Minibinder mutations against a Chloroflexota thioesterase

The target is a thioesterase from an unclassified Chloroflexota bacterium, possibly one domain of a larger protein. Its site comprises an exposed strand edge, a neighbouring helix and nearby loops.

Target sequence: MSNPEKTGDMLEQALLLPLTHRQSIPAEYMDLNGHMNVMYYTHVGNMALRSFFDSLGLHEKLFVPGRRGMFALRQVISYVSELREGEEIEVHTGLIGYDRKRVHFMHYIISLTHQRVAAYDERLAMYIDMGVRRSTEFEPEIVAQLEPLRQEHAATGWQPPLSGAIQLRKV

Starting binder, 66 residues: DDRIVKVVEVRFGDVIVYLVLRKDPDDGTYRFEIRYDYPDDFDDGSENVFEFVLKLLQFLFQELLQ

The two are predicted to dock like this:
Amino acid sequence: MSNPEKTGDMLEQALLLPLTHRQSIPAEYMDLNGHMNVMYYTHVGNMALRSFFDSLGLHEKLFVPGRRGMFALRQVISYVSELREGEEIEVHTGLIGYDRKRVHFMHYIISLTHQRVAAYDERLAMYIDMGVRRSTEFEPEIVAQLEPLRQEHAATGWQPPLSGAIQLRKV
Amino acid sequence: DDRIVKVVEVRFGDVIVYLVLRKDPDDGTYRFEIRYDYPDDFDDGSENVFEFVLKLLQFLFQELLQ
Repeated sequence: MSNPEKTGDMLEQALLLPLTHRQSIPAEYMDLNGHMNVMYYTHVGNMALRSFFDSLGLHEKLFVPGRRGMFALRQVISYVSELREGEEIEVHTGLIGYDRKRVHFMHYIISLTHQRVAAYDERLAMYIDMGVRRSTEFEPEIVAQLEPLRQEHAATGWQPPLSGAIQLRKV
Repeated sequence: DDRIVKVVEVRFGDVIVYLVLRKDPDDGTYRFEIRYDYPDDFDDGSENVFEFVLKLLQFLFQELLQ
């Protein structure tokens, strides 16, 4: 059962990544058709950011005086299935890569109710010095946390469905 | 090749936002690609662009996808 899939299915791989958010889908998220409006997939992914950034060691940088920021540069959301009011969902997040100023990661929005991936959300974010309002490099203690986490997620066998639209570095 | 359904370029202050809606030719799923082009020095309130983009996505979906 479990061995012939060399890559595994997407749900199985996503569930091996850290849980970063959980909620029931409220009525307020519905569009006129009774399905979750597209904006709330992005919103749900945004709600997972606190937990994910904390796992990178960024809490003390983002939410205290002398504050840093994380600004979105790129996002690619792939919508796999609809979500409806009352569904139980989780977000699981994997670190794909990073450089001196940026992190590349993926959220999976999973329906527990239907046991499937509803969407996957590839993102690139940039580290900001809010005092001077420009990009800045991660501090050494943050960098020290990034590589072990990337290795941990890669060691699950996770094969992120990269869009090809997001690159970390070019020379 | 991917099928582009809609392209939007819009300015929010000094930030330029590009939004592309695509339909995957193999499995028919929809995909939004969003790019943010910031100036070298950000204006005050540039981070408000993220809330603006949420509203833009809401508007486009009501018109494009039903």

All structures and binding outcomes here were computed, and none was measured.

Initially, the binder's third strand (Y30 to Y36) paired with target L73, Q75, I77 and Y79 through backbone hydrogen bonds. The following loop reached target F71, R133 and R134, and the binder's helix lay against target V38, M39 and T42. Each design was compared with its parent, the best design up to then.

1. In silico, E33→R + F50→W sharply lowered affinity, and no reliable pose emerged. Binder E33 had rested on target V76, and F50 on target F71 and A72. Arginine near target R74 may have been repelled, or tryptophan may have been too bulky; the pair could not be separated.

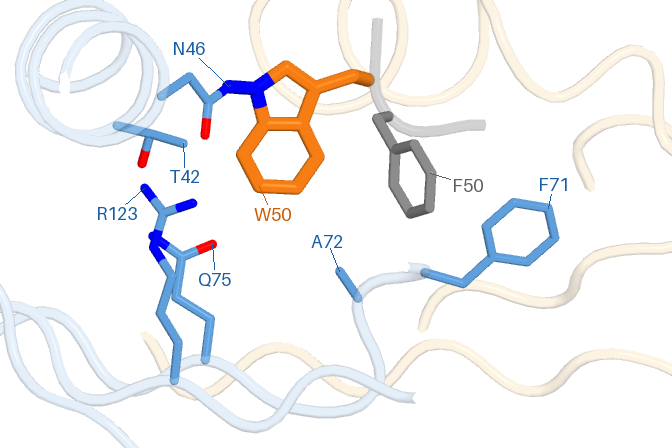
F50→W near target F71 and A72, with the old side chain gray, the new one orange and target residues blue. Here and below, any dashes link polar atoms that lie close in one sampled model; a bond that most other predictions lack is treated as absent in the text.

2. F32→R + D41→S + Q62→L likely made a far looser binder, with no dependable placement. Binder F32 had paired with target I77 and leaned on Y79, D41 had formed a salt bridge with target R134, and Q62 had only grazed target N37. A charge in that hydrophobic patch and the missing bridge were both possible costs.

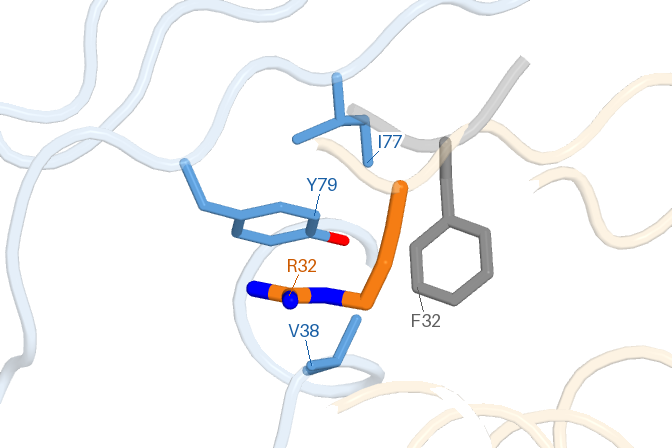
F32→R near target I77 and Y79, with the variant laid onto the earlier pose.

3. Predicted engagement intensified with Q58→Y, which became the parent. Like glutamine, this helix tyrosine lay against target N37 and M39, perhaps covering them more fully with its ring. Elsewhere, binder D41 settled against target R134, and binder R35 was no longer close to the like charge of target R74.

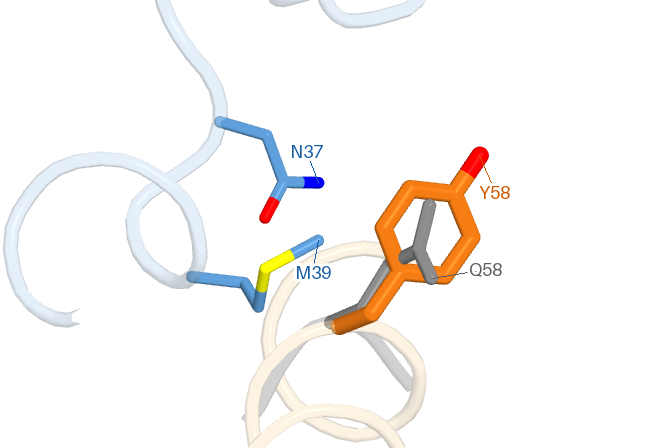
Q58→Y beside target N37 and M39.

4. After Y30→F + F42→D, the modelled interface was much less stable and had no convincing pose. Binder Y30 had paired with target Y79 through backbone atoms, which phenylalanine retains. Loop residue F42 had nestled among target F71, I128, R133 and R134, so trading its ring for a small charged group seemed the likelier cause.

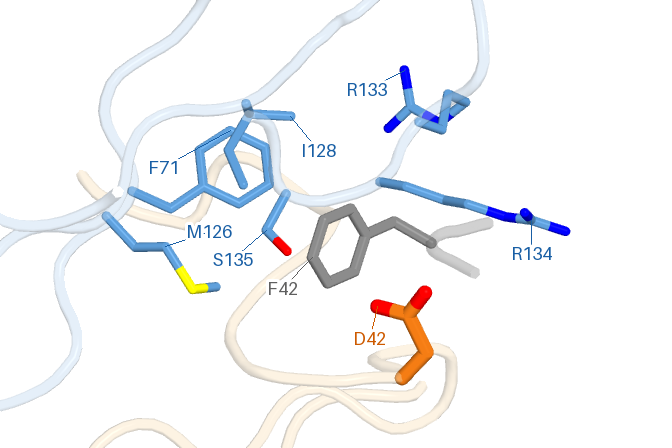
F42→D near target F71, I128, R133 and R134, with the variant laid onto the earlier pose.

5. By calculation, L54→M lowered affinity. The methionine kept target M39 but exchanged T42 for H43. The salt bridge from binder E47 to target R133 vanished and binder R35 again approached target R74, suggesting that the longer side chain slightly shifted the binder.

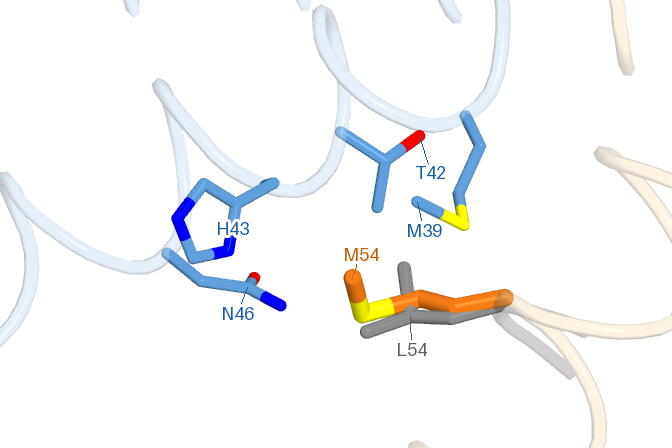
L54→M among target M39, T42 and H43.

6. D40→E + D44→L + F61→Y likely gave a much looser binder. On the helix, Y61 kept target D31 and V38, added N37 and hydrogen-bonded to D31. In the loop, E40 merely brushed target R134 and L44 lay on target R133. However, binder F42 lost a backbone bond to R133, and Y38 left target A72. Loop disturbance may have outweighed the new contacts.

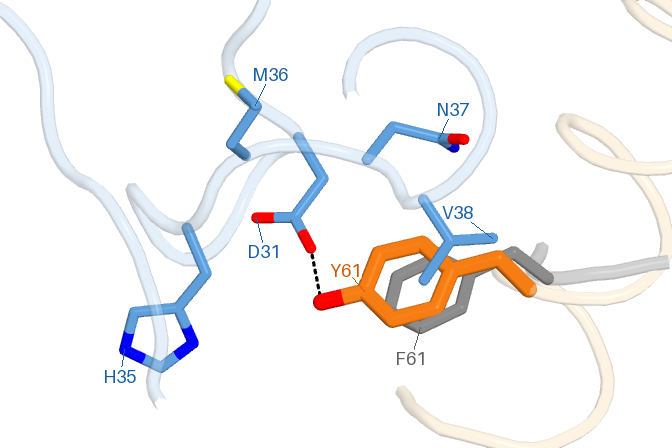
F61→Y near target D31, N37 and V38.

7. Computed engagement waned drastically with I4→E + Y58→Q, leaving no trustworthy pose. Position 58 had touched target N37 and M39, but glutamine there had docked in the starting design. Suspicion therefore fell on binder I4, which made no steady target contact; charging this first-strand position may have upset the binder's fold.

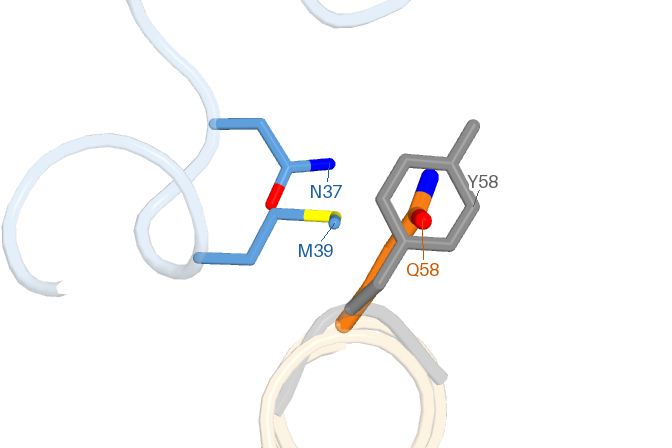
Y58→Q beside target N37 and M39.

8. The interface after Y30→F + F50→Q + Y58→Q was predicted to be far less stable. F30 still paired with target Y79, and Q58 still met target N37 and M39. Q50, however, only skimmed target M70 and A72, where phenylalanine had covered F71 and A72. Binder D41 also lost its bridge to target R134. The helix and loop may have loosened together.

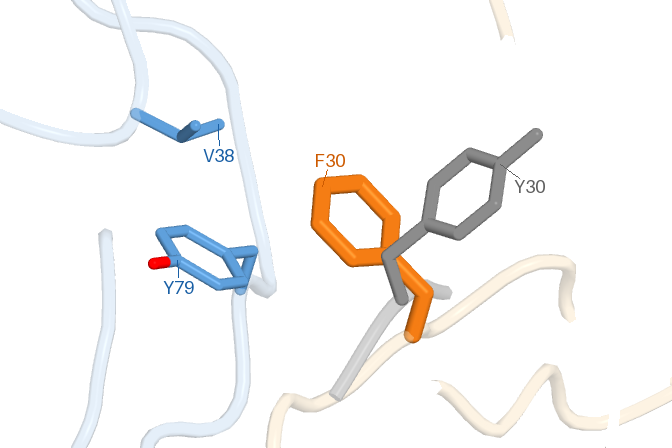
Y30→F beside target V38 and Y79.

9. In silico, F42→Y + E47→D greatly reduced affinity. Y42 retained only target F71, giving up I128, R133 and R134. The shorter D47 scarcely reached target R133, which glutamate had bridged. An added hydroxyl and a shortened acid could each have unseated this corner.

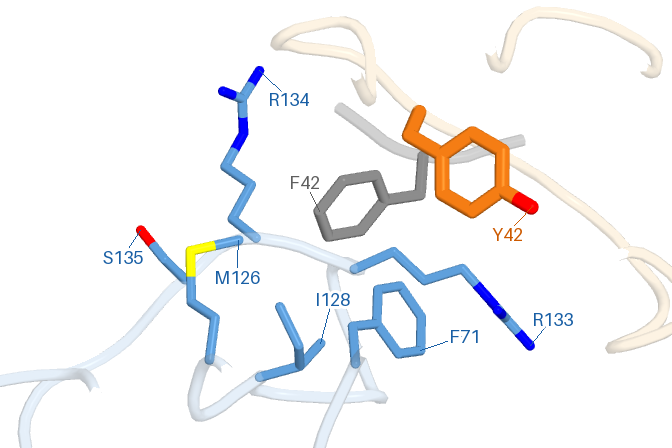
F42→Y near target F71, I128, R133 and R134.

10. F50→Q + L54→M + L57→M likely made a tighter binder, and this became the parent. Q50 left target F71 and A72 to hydrogen-bond with N46, while binder S46 now met F71. M54 spanned target M39, T42 and H43. M57 left target M39 and lightly touched V38, T42, I77 and Y79. Since L54→M had fared worse alone and F50→Q in other company, the three probably repacked the helix face jointly.

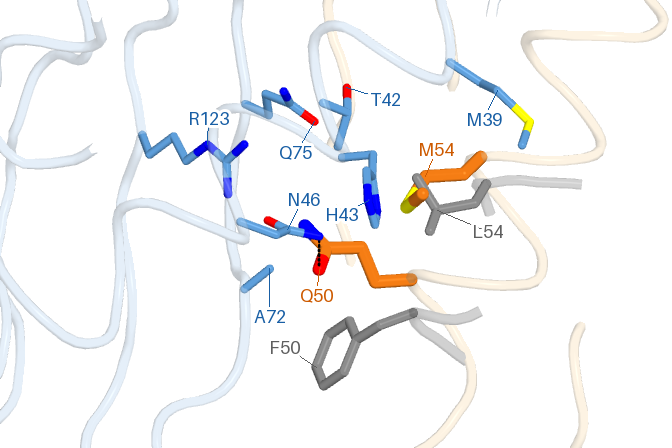
L54→M and F50→Q near target M39, T42, H43 and N46.

11. Modelled engagement intensified with Y30→F + Y58→Q, and both were carried forward. F30 kept its backbone pairing and now pressed against target V38 and Y79. Q58 shifted from target M39 to V38, hydrogen-bonding to its backbone, and retained N37. Binder Q50 exchanged its N46 bond for contact with target A72, and D41 lost its salt bridge. Only the two methionines distinguished this from design 8, so they apparently changed what the surrounding positions favored.

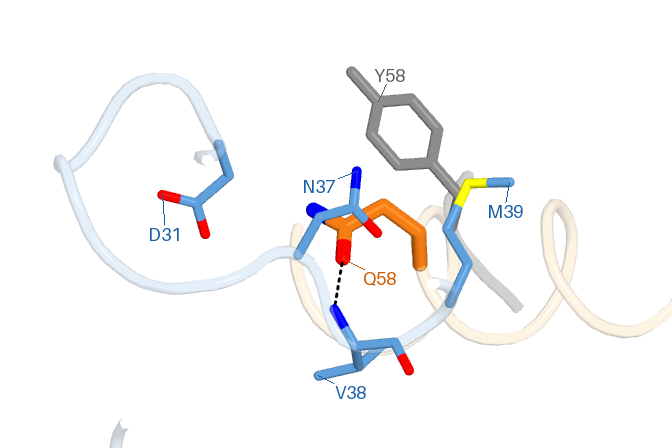
Y58→Q near target N37, V38 and M39.

12. After T29→L + F32→Q + E33→D, the computed interface was less stable. L29 stayed on target V80, Q32 preserved the strand pairing, and D33 added a salt bridge to target R74. Yet binder F30 lost its packing against target V38 and Y79, and K55 left target M39. That packing may have mattered more than the added charge pair.

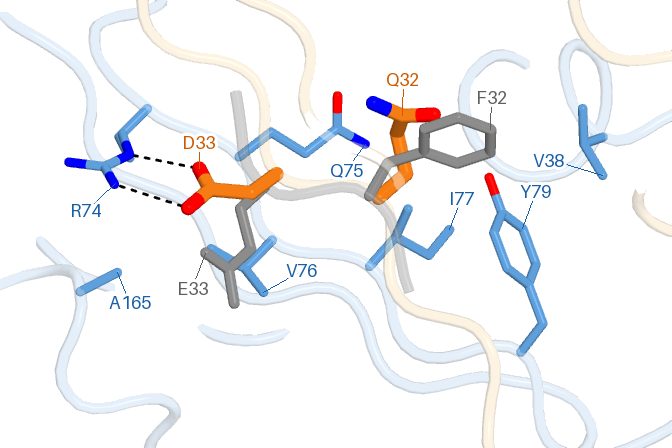
F32→Q and E33→D near target R74, V76, I77 and Y79.

13. By prediction, D44→T left affinity about the same, and the parent stayed. Aspartate had only brushed target M130 and R133, and threonine just grazed R133, consistent with a peripheral loop position.

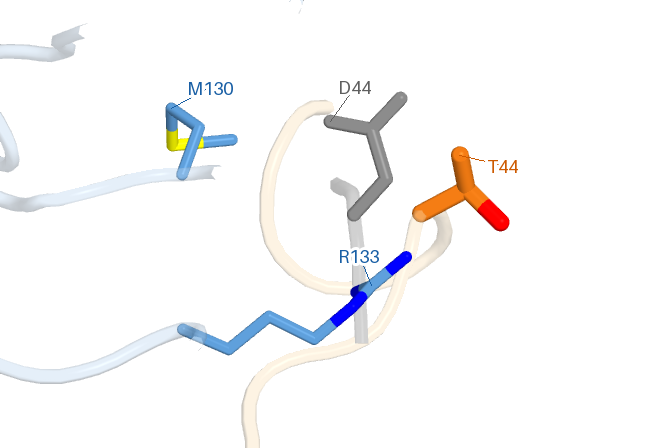
D44→T near target M130 and R133.

14. D43→I likely made the binder neither tighter nor looser and was not kept. Aspartate had hardly touched target R133, whereas isoleucine packed against target F71 and I128 and bonded to R133 through its backbone. Binder F42 meanwhile lost its F71 contact and R133 bond, so one hydrophobic residue seemed simply to replace another.

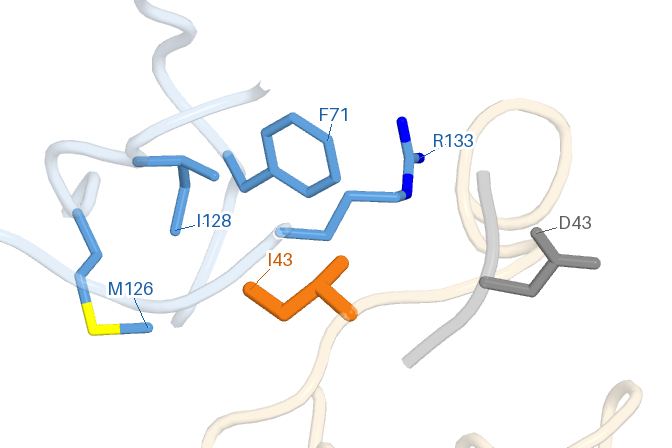
D43→I near target F71, I128 and R133, with the old binder laid onto the new pose.

15. Predicted engagement persisted essentially unchanged with D44→E, which was not adopted. The longer acid rested on target R133, and binder E47 regained its bridge to that arginine, while S46 left target F71. Extra contact with an exposed arginine apparently brought little net benefit.

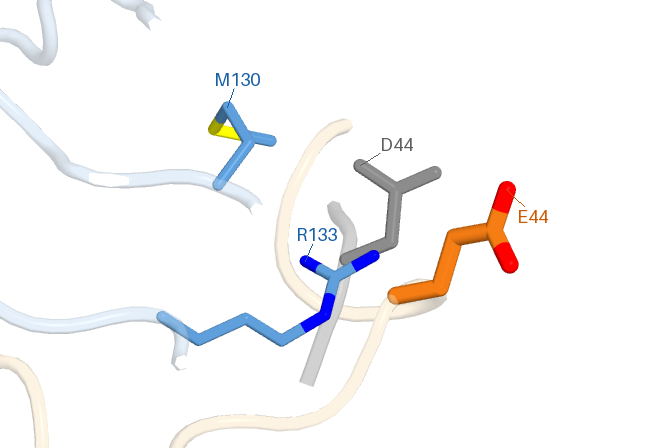
D44→E near target M130 and R133.

16. The modelled interface after T29→L + M54→L + Q66→M was less stable. L29 added target S2 and Y120 to V80, but L54 held only T42, losing M39 and H43. M66 lost glutamine's hydrogen bond to target N33. As in design 12, which shared T29→L, binder F30 and K55 lost their packing, though that mutation was never tested alone.

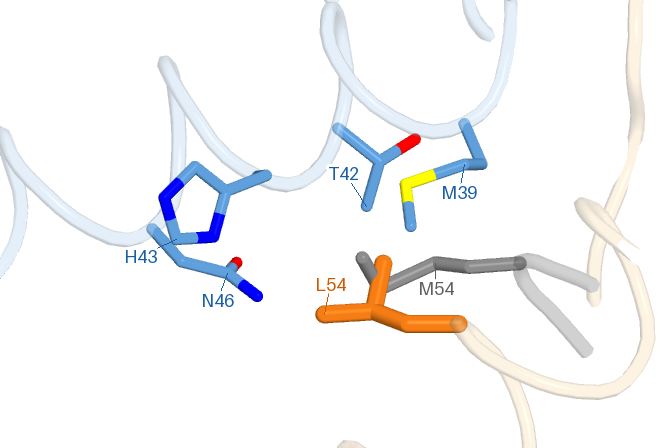
M54→L among target M39, T42 and H43.

Design 11 was the best overall, with a confidently modelled interface and far better predicted binding than the start. It carried Y30→F + F50→Q + L54→M + L57→M, with position 58 back to glutamine.

Final binder: DDRIVKVVEVRFGDVIVYLVLRKDPDDGTFRFEIRYDYPDDFDDGSENVQEFVMKLMQFLFQELLQ

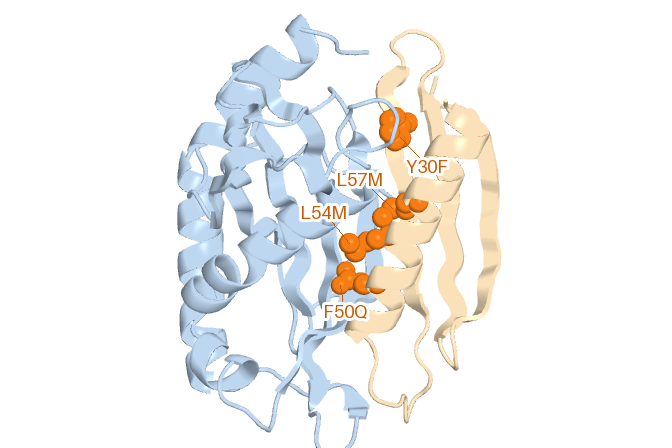
The final complex, with the target pale blue, the binder pale orange and side chains differing from the start as orange spheres.

Taken together, the predictions favored a binder strand, residues 30 to 36, paired with the target edge from L73 to Y79, with phenylalanines at 30 and 32 against target Y79. They favored aromatic Y38 and F42 by target F71, although isoleucine at 43 could take over part of the role of F42. On the binder's helix, the preferred combination was flexible methionines at 54 and 57, glutamine at 50, glutamine at 58 bonding to the backbone of target V38, and F61 against that valine. These choices appeared interdependent, while binder position 44 tolerated threonine or glutamate.

The predictions disfavored combinations that placed charge at binder positions 4, 32 or 42, enlarged F42 or F50, or cost F30 its packing. Added peripheral salt bridges and hydrogen bonds did not by themselves signal better predicted binding.